# Antibody substitutions against an Enterobacteriaceae transcriptional regulator

The target was a transcriptional regulator from Enterobacteriaceae, possibly a single domain of it.

Target sequence: MTKGNISERDFEILIKLSGIHSQKAILALKKYYVDGVIRKIACFDSNLSQSYFSIAARKFEFTLMLINELSARVYQ

Starting antibody Fv, numbered sequentially along each chain: VH: DVKLVESGGGLVKPGGSLKLSCAASGFTFSDYIMSWVRQTPEKRLEWVAIISQSGELKYYSDSVKGRFTISRDNAKNTLYLQMSSLKSEDTAMYYCTRQEFVGIFSIIFEYWGQGTSVTVSS VL: DIQMTQSPASLSASVGETVTITCRASGNSRSPVAWYQQKQGKSPQLLVYNTNKLADGVPSRFSGSGSGTQYSLKINSLQPEDFGSYYCQHERIRSPTFGGGTKLEIK

A model of the two together, with the target as the first chain:
């Protein structure tokens, strides 16, 4: 996903749905997806490894794919 | 630099099978949703299939569902398309693409390979 | 399914002219649209995403816009390298749909 493309309100909903609980991961993902901070800096500022960022980001984007599938079934 | 190189295209008879490969380099392959897009002889672009980062979620266009299987091997940085029960309508240039979310409901085809040609004819 | 009706199918213009290509989404879909450029013998390249945002490295003479279900790509002051084919794409994740394409040729 390109950075800085999600509103803060949508991000909060997606985090709740994704089951991501680590505050370091949530902060790094917010810096990236909402604030548009590049991944290396988002991780550094949040004390999160880039490998753990990849795990969290995949979990977050997996949630996005499931929401899009469910939405397509509801709004046919 | 992001590089996607397709291979495995060729001439095949209707009802036949073919497996396409796409070698990826220049990025962390397992971080990205990947897809196949084809371009018909009439120059129309058609989405074929999408696969999630882990390979757990796979989606197909209605025109290929049940006949094609997308897969990936993240250890080999390779995307695959297994095609079966091929029809003349499947004749196209097949592109490997790296996808990006650009919104919670929006996805684009950011990087494209050079394509591999598939011809299905008697 | 969303159908993307792209027009014109073919367009001739001179260097320095301004051209506009349009796409219309079927129904009441208001999803964002991407635009791609394909030069002869090459694969498509992203130009515009999210209706009006330029991809990295794309000159500012390109711009995208949308109103309702109608979307436009505008190319100001055409350059020789701008000739080729252009495609719009409805950005829907599970069922992205492309327009039929516009071939932009030198007059």
């Amino acid at each position: 996903m390109t950075k800085g493309n999600i509103s803060e309100r949508d991000f909060e909903i997606l985090i709740k749905l994704s089951g991501i609980h680590s505050q370091k991961a949530i902060l790094a993902l917010k810096k990236y997806y909402v604030d548009g901070v590049i991944r290396k800096i988002a991780c550094f500022d949040s004390n999160l490894s880039q490998s753990y960022f990849s795990i969290a980001a995949r979990k977050f984007e997996f949630t996005l794919m499931l929401i899009n599938e469910l939405s397509a079934r509801v709004y046919q | 630099d992001v590089k996607l190189v397709e291979s495995g295209g060729g001439l095949v008879k209707p009802g036949g099978s073919l497996k396409l490969s796409c070698a990826a380099s220049g990025f962390t392959f397992s971080d990205y949703i990947m897809s196949w897009v084809r371009q018909t002889p009439e120059k129309r672009l058609e989405w074929v299939a999408i696969i999630s980062q882990s390979g757990e979620l796979k989606y197909y266009s209605d025109s290929v569902k049940g006949r094609f299987t997308i897969s990936r091997d993240n250890a080999k940085n390779t995307l695959y398309l297994q095609m079966s029960s091929l029809k003349s309508e499947d004749t196209a240039m097949y592109y490997c693409t790296r996808q990006e979310f650009v919104g919670i409901f929006s996805i684009i085809f950011e990087y494209w390979g050079q394509g591999t040609s598939v011809t299905v004819s008697s | 399914d969303i159908q993307m009706t792209q027009s014109p199918a073919s367009l001739s213009a001179s260097v320095g002219e301004t051209v506009t290509i349009t796409c219309r989404a079927s129904g009441n879909s208001r999803s964002p649209v991407a635009w791609y450029q394909q030069k002869q013998g090459k694969s498509p390249q992203l130009l515009v995403y999210n209706t009006n945002k330029l991809a990295d490295g794309v000159p500012s003479r390109f711009s995208g816009s949308g109103s309702g279900t109608q979307y436009s790509l505008k190319i100001n002051s055409l350059q020789p390298e701008d000739f080729g084919s252009y495609y719009c794409q409805h950005e829907r994740i599970r069922s992205p749909t492309f327009g039929g394409g516009t071939k932009l040729e030198i007059k």

All structures and binding effects were predicted by computer rather than measured.

## The loops facing target E61 to E69

The first mutant carried heavy-chain F101W in CDR-H3, where the phenylalanine lay against target E61 and L64. With this substitution introduced, predicted affinity held steady. The tryptophan kept those contacts, reached M65 and hydrogen-bonded to E61, but heavy-chain Y59 and light-chain R94 stopped packing against target E69. Gains and losses may have cancelled, and the starting design remained the template.

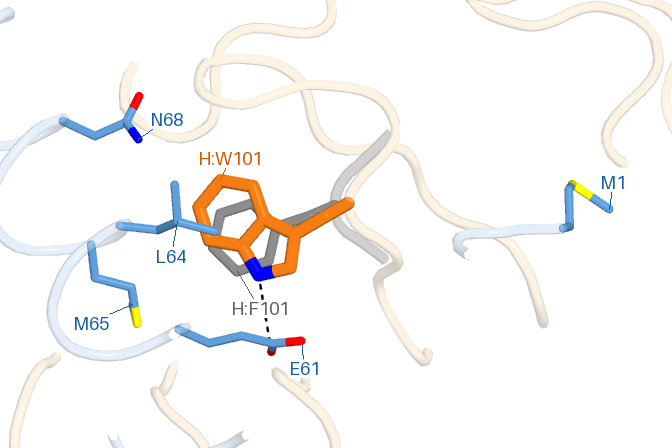
Heavy-chain F101W near target E61, L64 and M65, with the old side chain gray, the new one orange and target residues blue. Each close-up shows one of several predicted models, with close polar atoms joined by dashes; a bond that most other predictions lack is treated as absent in the text.

Light-chain R94Y replaced a CDR-L3 arginine that rested against target E69. Modelled binding improved, and this mutant became the template. The tyrosine touched target A72, while heavy-chain I50 gained contact with target M65 and heavy-chain F105 lost contact with target N68. The arginine had formed no salt bridge with E69, so a bulky, uncharged residue may have suited this surface better.

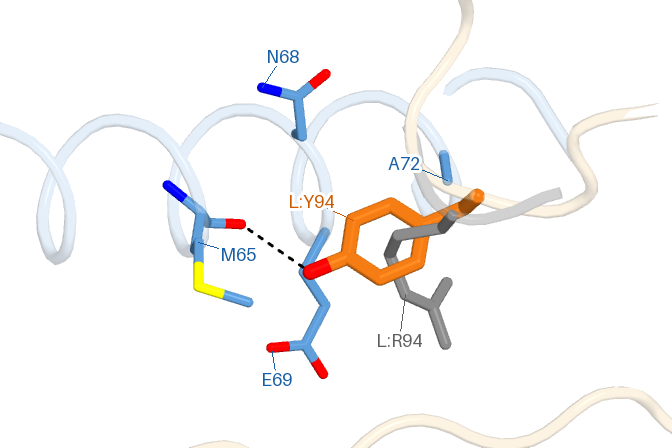
Light-chain R94Y near target M65, N68, E69 and A72.

Heavy-chain Y59D altered a CDR-H2 tyrosine that covered target M65 and E69 and hydrogen-bonded to the latter. As far as predicted binding went, it was detrimental, and the template was kept. The aspartate made no lasting contact with the target. It was probably too short to replace the ring, and its charge was a poor match for E69.

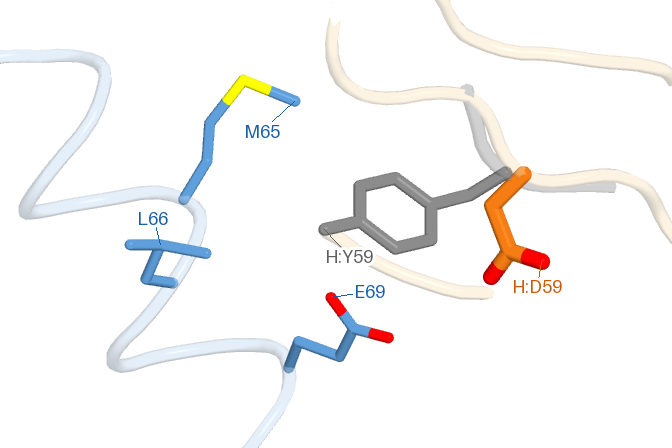
Heavy-chain Y59D near target M65, L66 and E69.

## Target R39 and R58, and the N-terminus

Heavy-chain D31T changed a CDR-H1 aspartate that formed salt bridges with target R39 and R58 and a hydrogen bond with S54. The mutant was predicted to bind more loosely than the template and was dropped. Threonine merely leaned against S54. With no negative charge it could not pair with the arginines, which likely explained the loss.

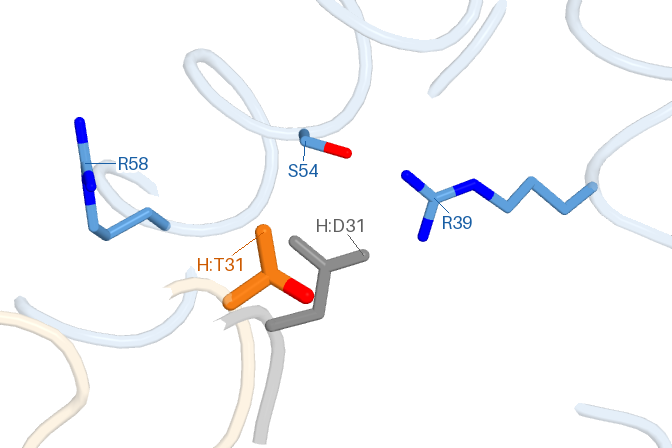
Heavy-chain D31T near target R39, S54 and R58.

Light-chain Y49T involved a framework tyrosine that lay against target M1 and hydrogen-bonded to the backbone of T2. As a result of the substitution, computed affinity decreased, so Y49 stayed. Threonine made no persistent target contact. Heavy-chain E100 and F101 formed new contacts at the start of the target chain but lost their bonds to K3, suggesting that the tyrosine had helped position this loop.

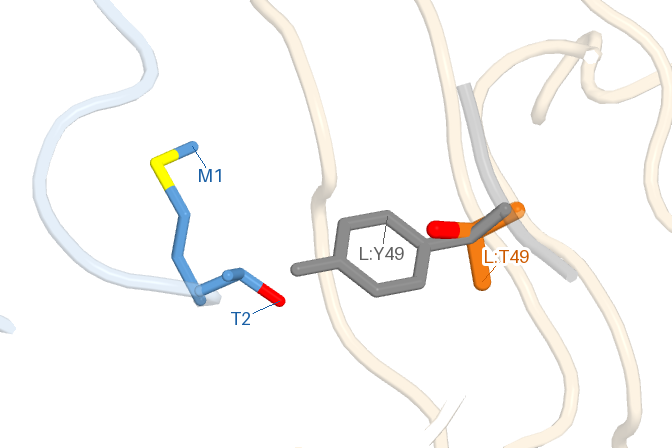
Light-chain Y49T near target M1 and T2.

## The tip of CDR-H3

Heavy-chain I104S changed an isoleucine nestled among target I6, D10, L14 and L64, with a backbone hydrogen bond to N68. Here, predicted binding was sharply down, and the mutant was discarded. It could not be placed reliably on the target, so its contacts were unknown. A small, polar serine presumably left this largely hydrophobic site unfilled.

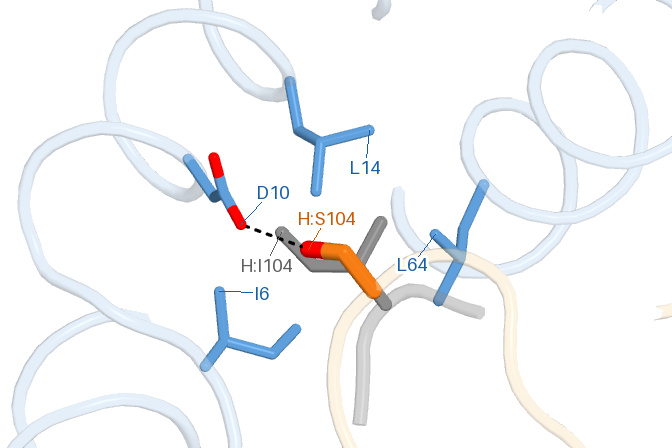
Heavy-chain I104S near target I6, D10, L14 and L64.

Heavy-chain I104R put a long, charged side chain in place of the same isoleucine, beside target D10 and its hydrophobic neighbors. With arginine introduced, modelled affinity fell steeply, and I104 was retained. Again, no dependable binding arrangement emerged. Any attraction to D10 apparently could not repay the cost of burying a bulky charge. Together, serine and arginine pointed to a need for a well-fitting nonpolar residue.

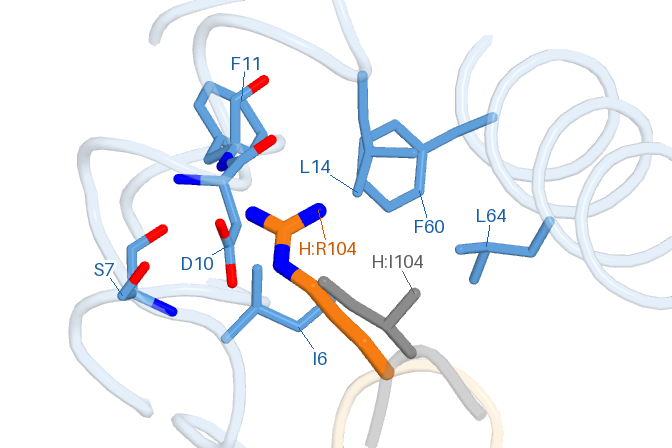
Heavy-chain I104R laid onto the earlier design's pose, near target I6, D10, L14 and L64.

Next came heavy-chain F105Q, at a phenylalanine that touched target I67. Binding was predicted to get better, and the mutant took over as the template. Glutamine settled against target N68. Heavy-chain E100 and V102 gained hydrogen bonds to target Y32 and N5, respectively, and light-chain Y94 moved from target A72 to M65. A flexible, polar side chain may have suited N68 and let the loop seat differently.

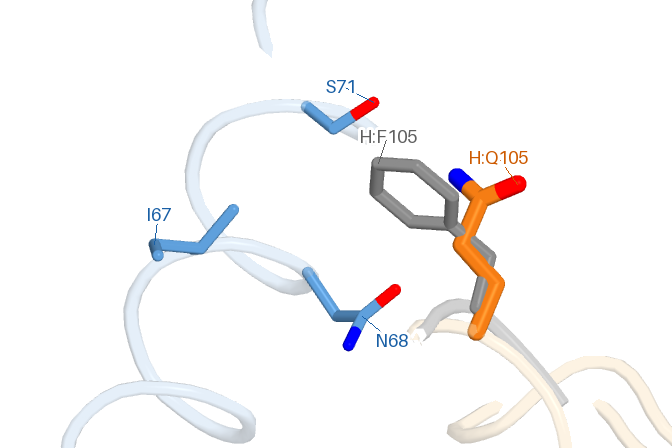
Heavy-chain F105Q near target I67, N68 and S71.

## The aromatic residues around target M65

Heavy-chain F101W was tried on this template, where F101 touched target E61, L64 and M65 and made a backbone hydrogen bond to K3. For computed binding it was neutral, and it was not adopted. Tryptophan kept the packing and bonded to E61, but the links to target K3, Y32 and N5 disappeared. The larger ring seemed to trade one set of interactions for another.

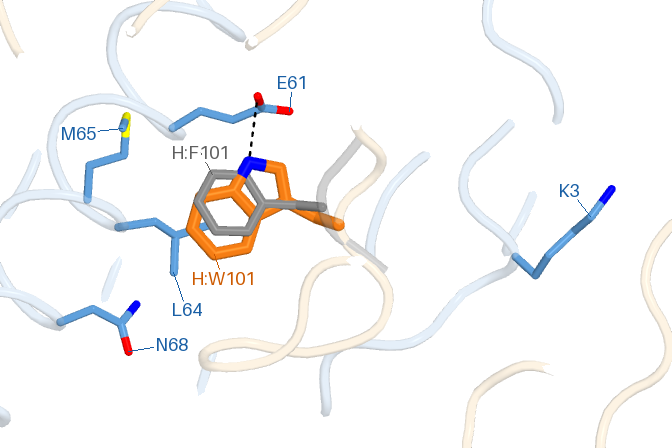
Heavy-chain F101W near target K3, E61, L64 and M65.

Light-chain Y94F removed the hydroxyl from a tyrosine that now hydrogen-bonded to the target M65 backbone and lay along M65, N68 and E69. The mutant was predicted to bind much like the template, which stayed in place. Phenylalanine preserved the packing without the hydrogen bond, implying that the bond contributed little.

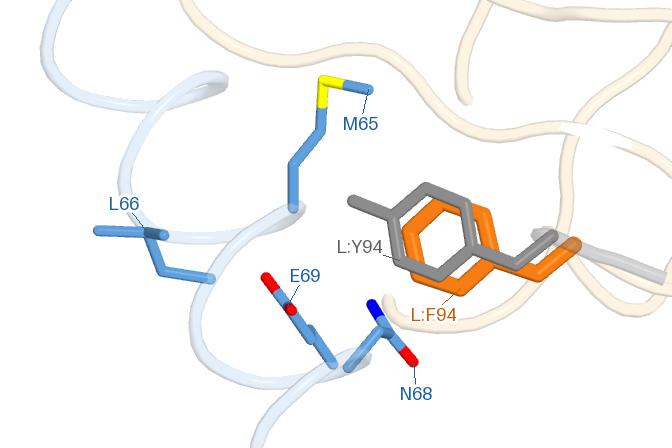
Light-chain Y94F near target M65, N68 and E69.

## The flanks and center of CDR-H3

Heavy-chain Q99L changed a glutamine near the base of the loop that had no regular contact with the target. As a result, predicted affinity increased, and this mutant became the template. Leucine made no steady contact either. Heavy-chain I104 gained packing against target D10, while heavy-chain E100 and V102 lost some interactions. These contacts did not explain the gain, although an effect on the loop's shape was possible.

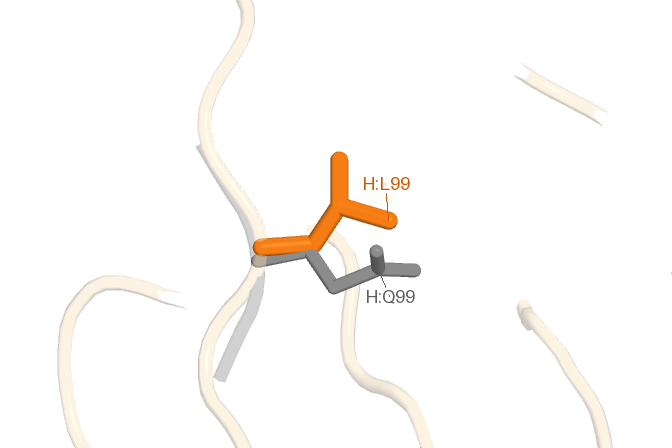
Heavy-chain Q99L, with no target residue close enough to be drawn.

Heavy-chain I108L swapped an isoleucine touching target M1 for its isomer. Modelled binding was down, so I108 remained. Leucine still touched M1, and additional contacts appeared elsewhere, leaving the decline without an evident cause. Isoleucine branches closer to the backbone, which may have supported the loop better.

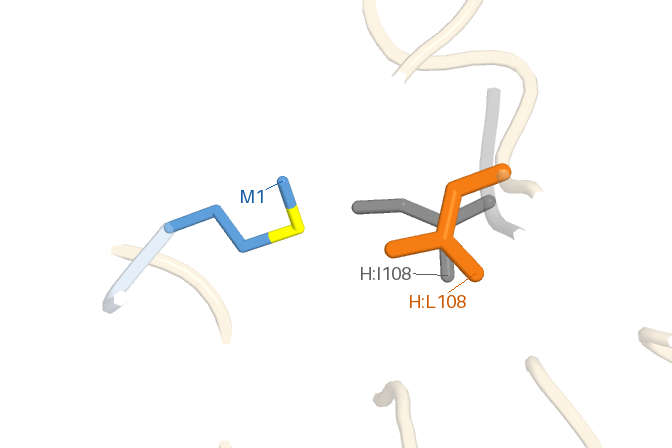
Heavy-chain I108L near target M1.

Heavy-chain F101W was then combined with L99, in a template whose F101 still met target K3, E61, L64 and M65. With tryptophan introduced, expected affinity again held steady, and the template was unchanged. The hydrogen bond to E61 replaced the backbone bond to K3, with the packing intact. Either aromatic residue appeared adequate here.

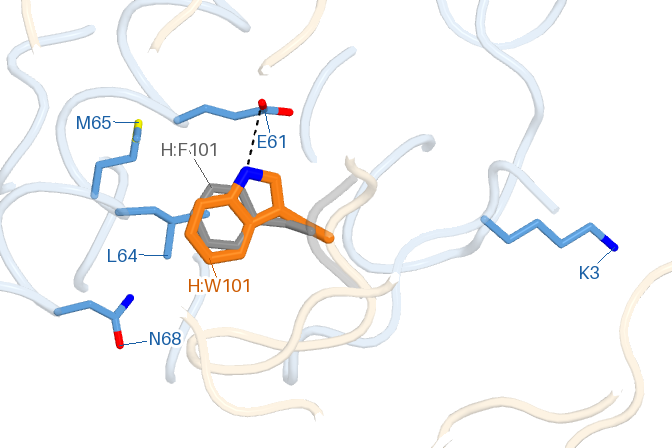
Heavy-chain F101W near target K3, E61, L64 and M65.

## CDR-H1

Heavy-chain S30D placed a negative charge where serine only grazed target R58. Predicted binding stayed about where it was, and the substitution was not kept. Aspartate likewise only brushed R58 and formed no salt bridge. An opposite charge nearby was apparently not enough, perhaps because heavy-chain D31 already engaged that arginine.

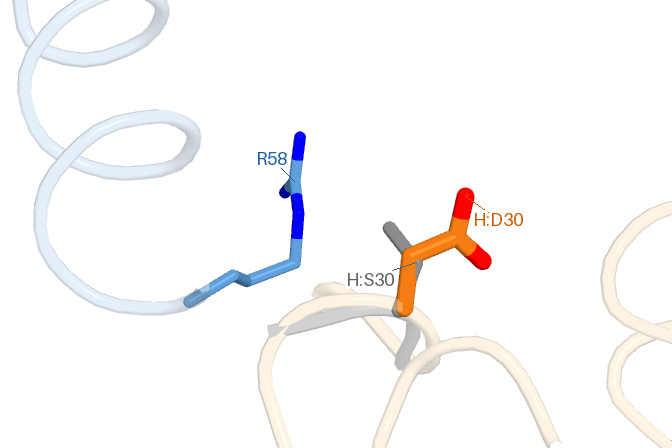
Heavy-chain S30D near target R58.

Heavy-chain I33V shortened an isoleucine that pressed against target M65. In terms of computed binding it was neutral, and the template kept I33. Valine maintained the contact, suggesting that the extra carbon of isoleucine added little.

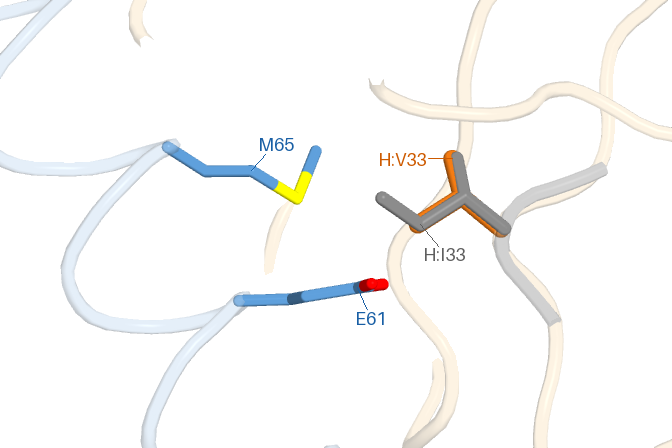
Heavy-chain I33V near target E61 and M65.

## The residues facing target E69

Light-chain Y94L replaced the tyrosine that bonded to the target M65 backbone and lay against N68 and E69. The mutant was predicted to bind about as tightly as the template and was not carried forward. Leucine touched only E69, while heavy-chain E100 and V102 regained contacts with target K3 and N5. Neither the hydroxyl nor the ring seemed essential, so the earlier gain may have come from exchanging arginine for a sizeable uncharged residue.

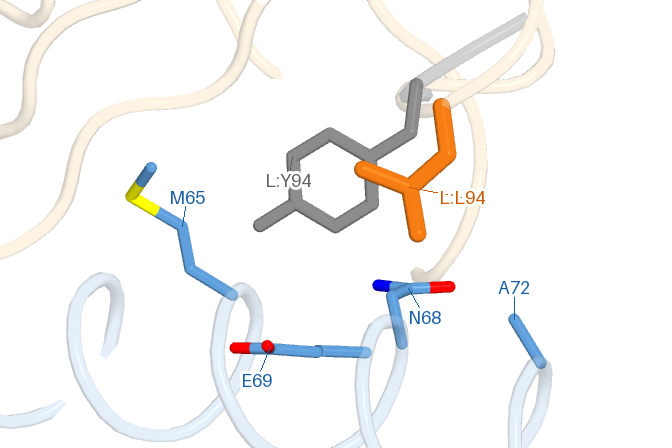
Light-chain Y94L near target M65, N68 and E69.

Heavy-chain Y59L put an aliphatic residue in place of the tyrosine that packed against target M65 and E69 and hydrogen-bonded to E69. As a result, modelled affinity decreased, and Y59 was kept. Leucine made only glancing contact with M65, and light-chain Y94 lost its hydrogen bond to that residue's backbone. Since both aspartate and leucine fell short, the position probably needed tyrosine's reach, its hydroxyl or both.

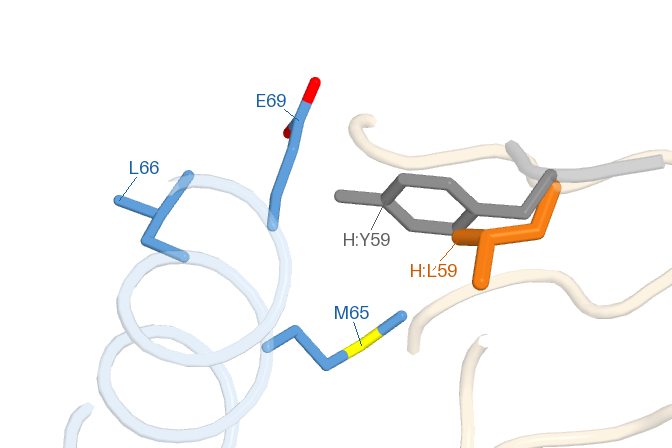
Heavy-chain Y59L near target M65, L66 and E69.

## What the target wanted from a binder

The best design combined light-chain R94Y with heavy-chain F105Q/Q99L. It was predicted to bind far better than the starting antibody, with a confidently modelled interface.

Final sequence: VH: DVKLVESGGGLVKPGGSLKLSCAASGFTFSDYIMSWVRQTPEKRLEWVAIISQSGELKYYSDSVKGRFTISRDNAKNTLYLQMSSLKSEDTAMYYCTRLEFVGIQSIIFEYWGQGTSVTVSS VL: DIQMTQSPASLSASVGETVTITCRASGNSRSPVAWYQQKQGKSPQLLVYNTNKLADGVPSRFSGSGSGTQYSLKINSLQPEDFGSYYCQHERIYSPTFGGGTKLEIK

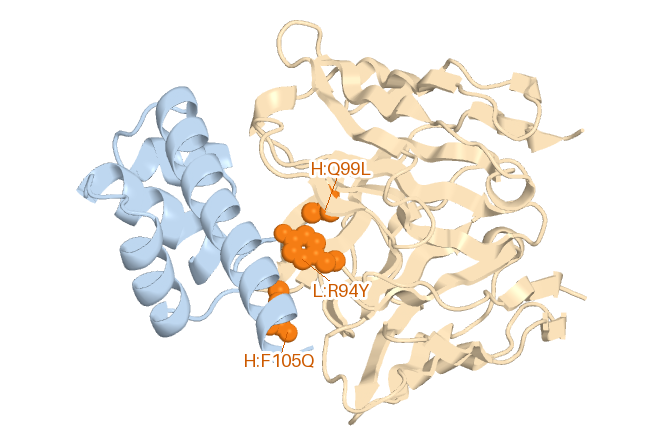
The final complex, with the target pale blue, the binder pale orange and side chains that differ from the start shown as orange spheres.

The predictions favored a hydrophobic core of contacts bordered by specific polar ones. Heavy-chain I104, against target I6, D10 and L64, was the most sensitive position tested. Heavy-chain Y59 spanned target M65 and E69, and heavy-chain D31 supplied the negative charge for target R39 and R58. Light-chain Y49 and heavy-chain I108 were preferred against the target's N-terminus.

Other positions allowed more choice: phenylalanine or tryptophan at heavy-chain 101, isoleucine or valine at heavy-chain 33, and tyrosine, phenylalanine or leucine at light-chain 94. Within CDR-H3, the predictions also favored glutamine at 105, beside target N68, and leucine at 99, away from direct contact.

They argued against a small polar or charged residue at heavy-chain 104, against shortening heavy-chain Y59 or light-chain Y49, and against removing the charge of heavy-chain D31. Adding a hydrogen bond or a nearby opposite charge did not in itself improve predicted binding.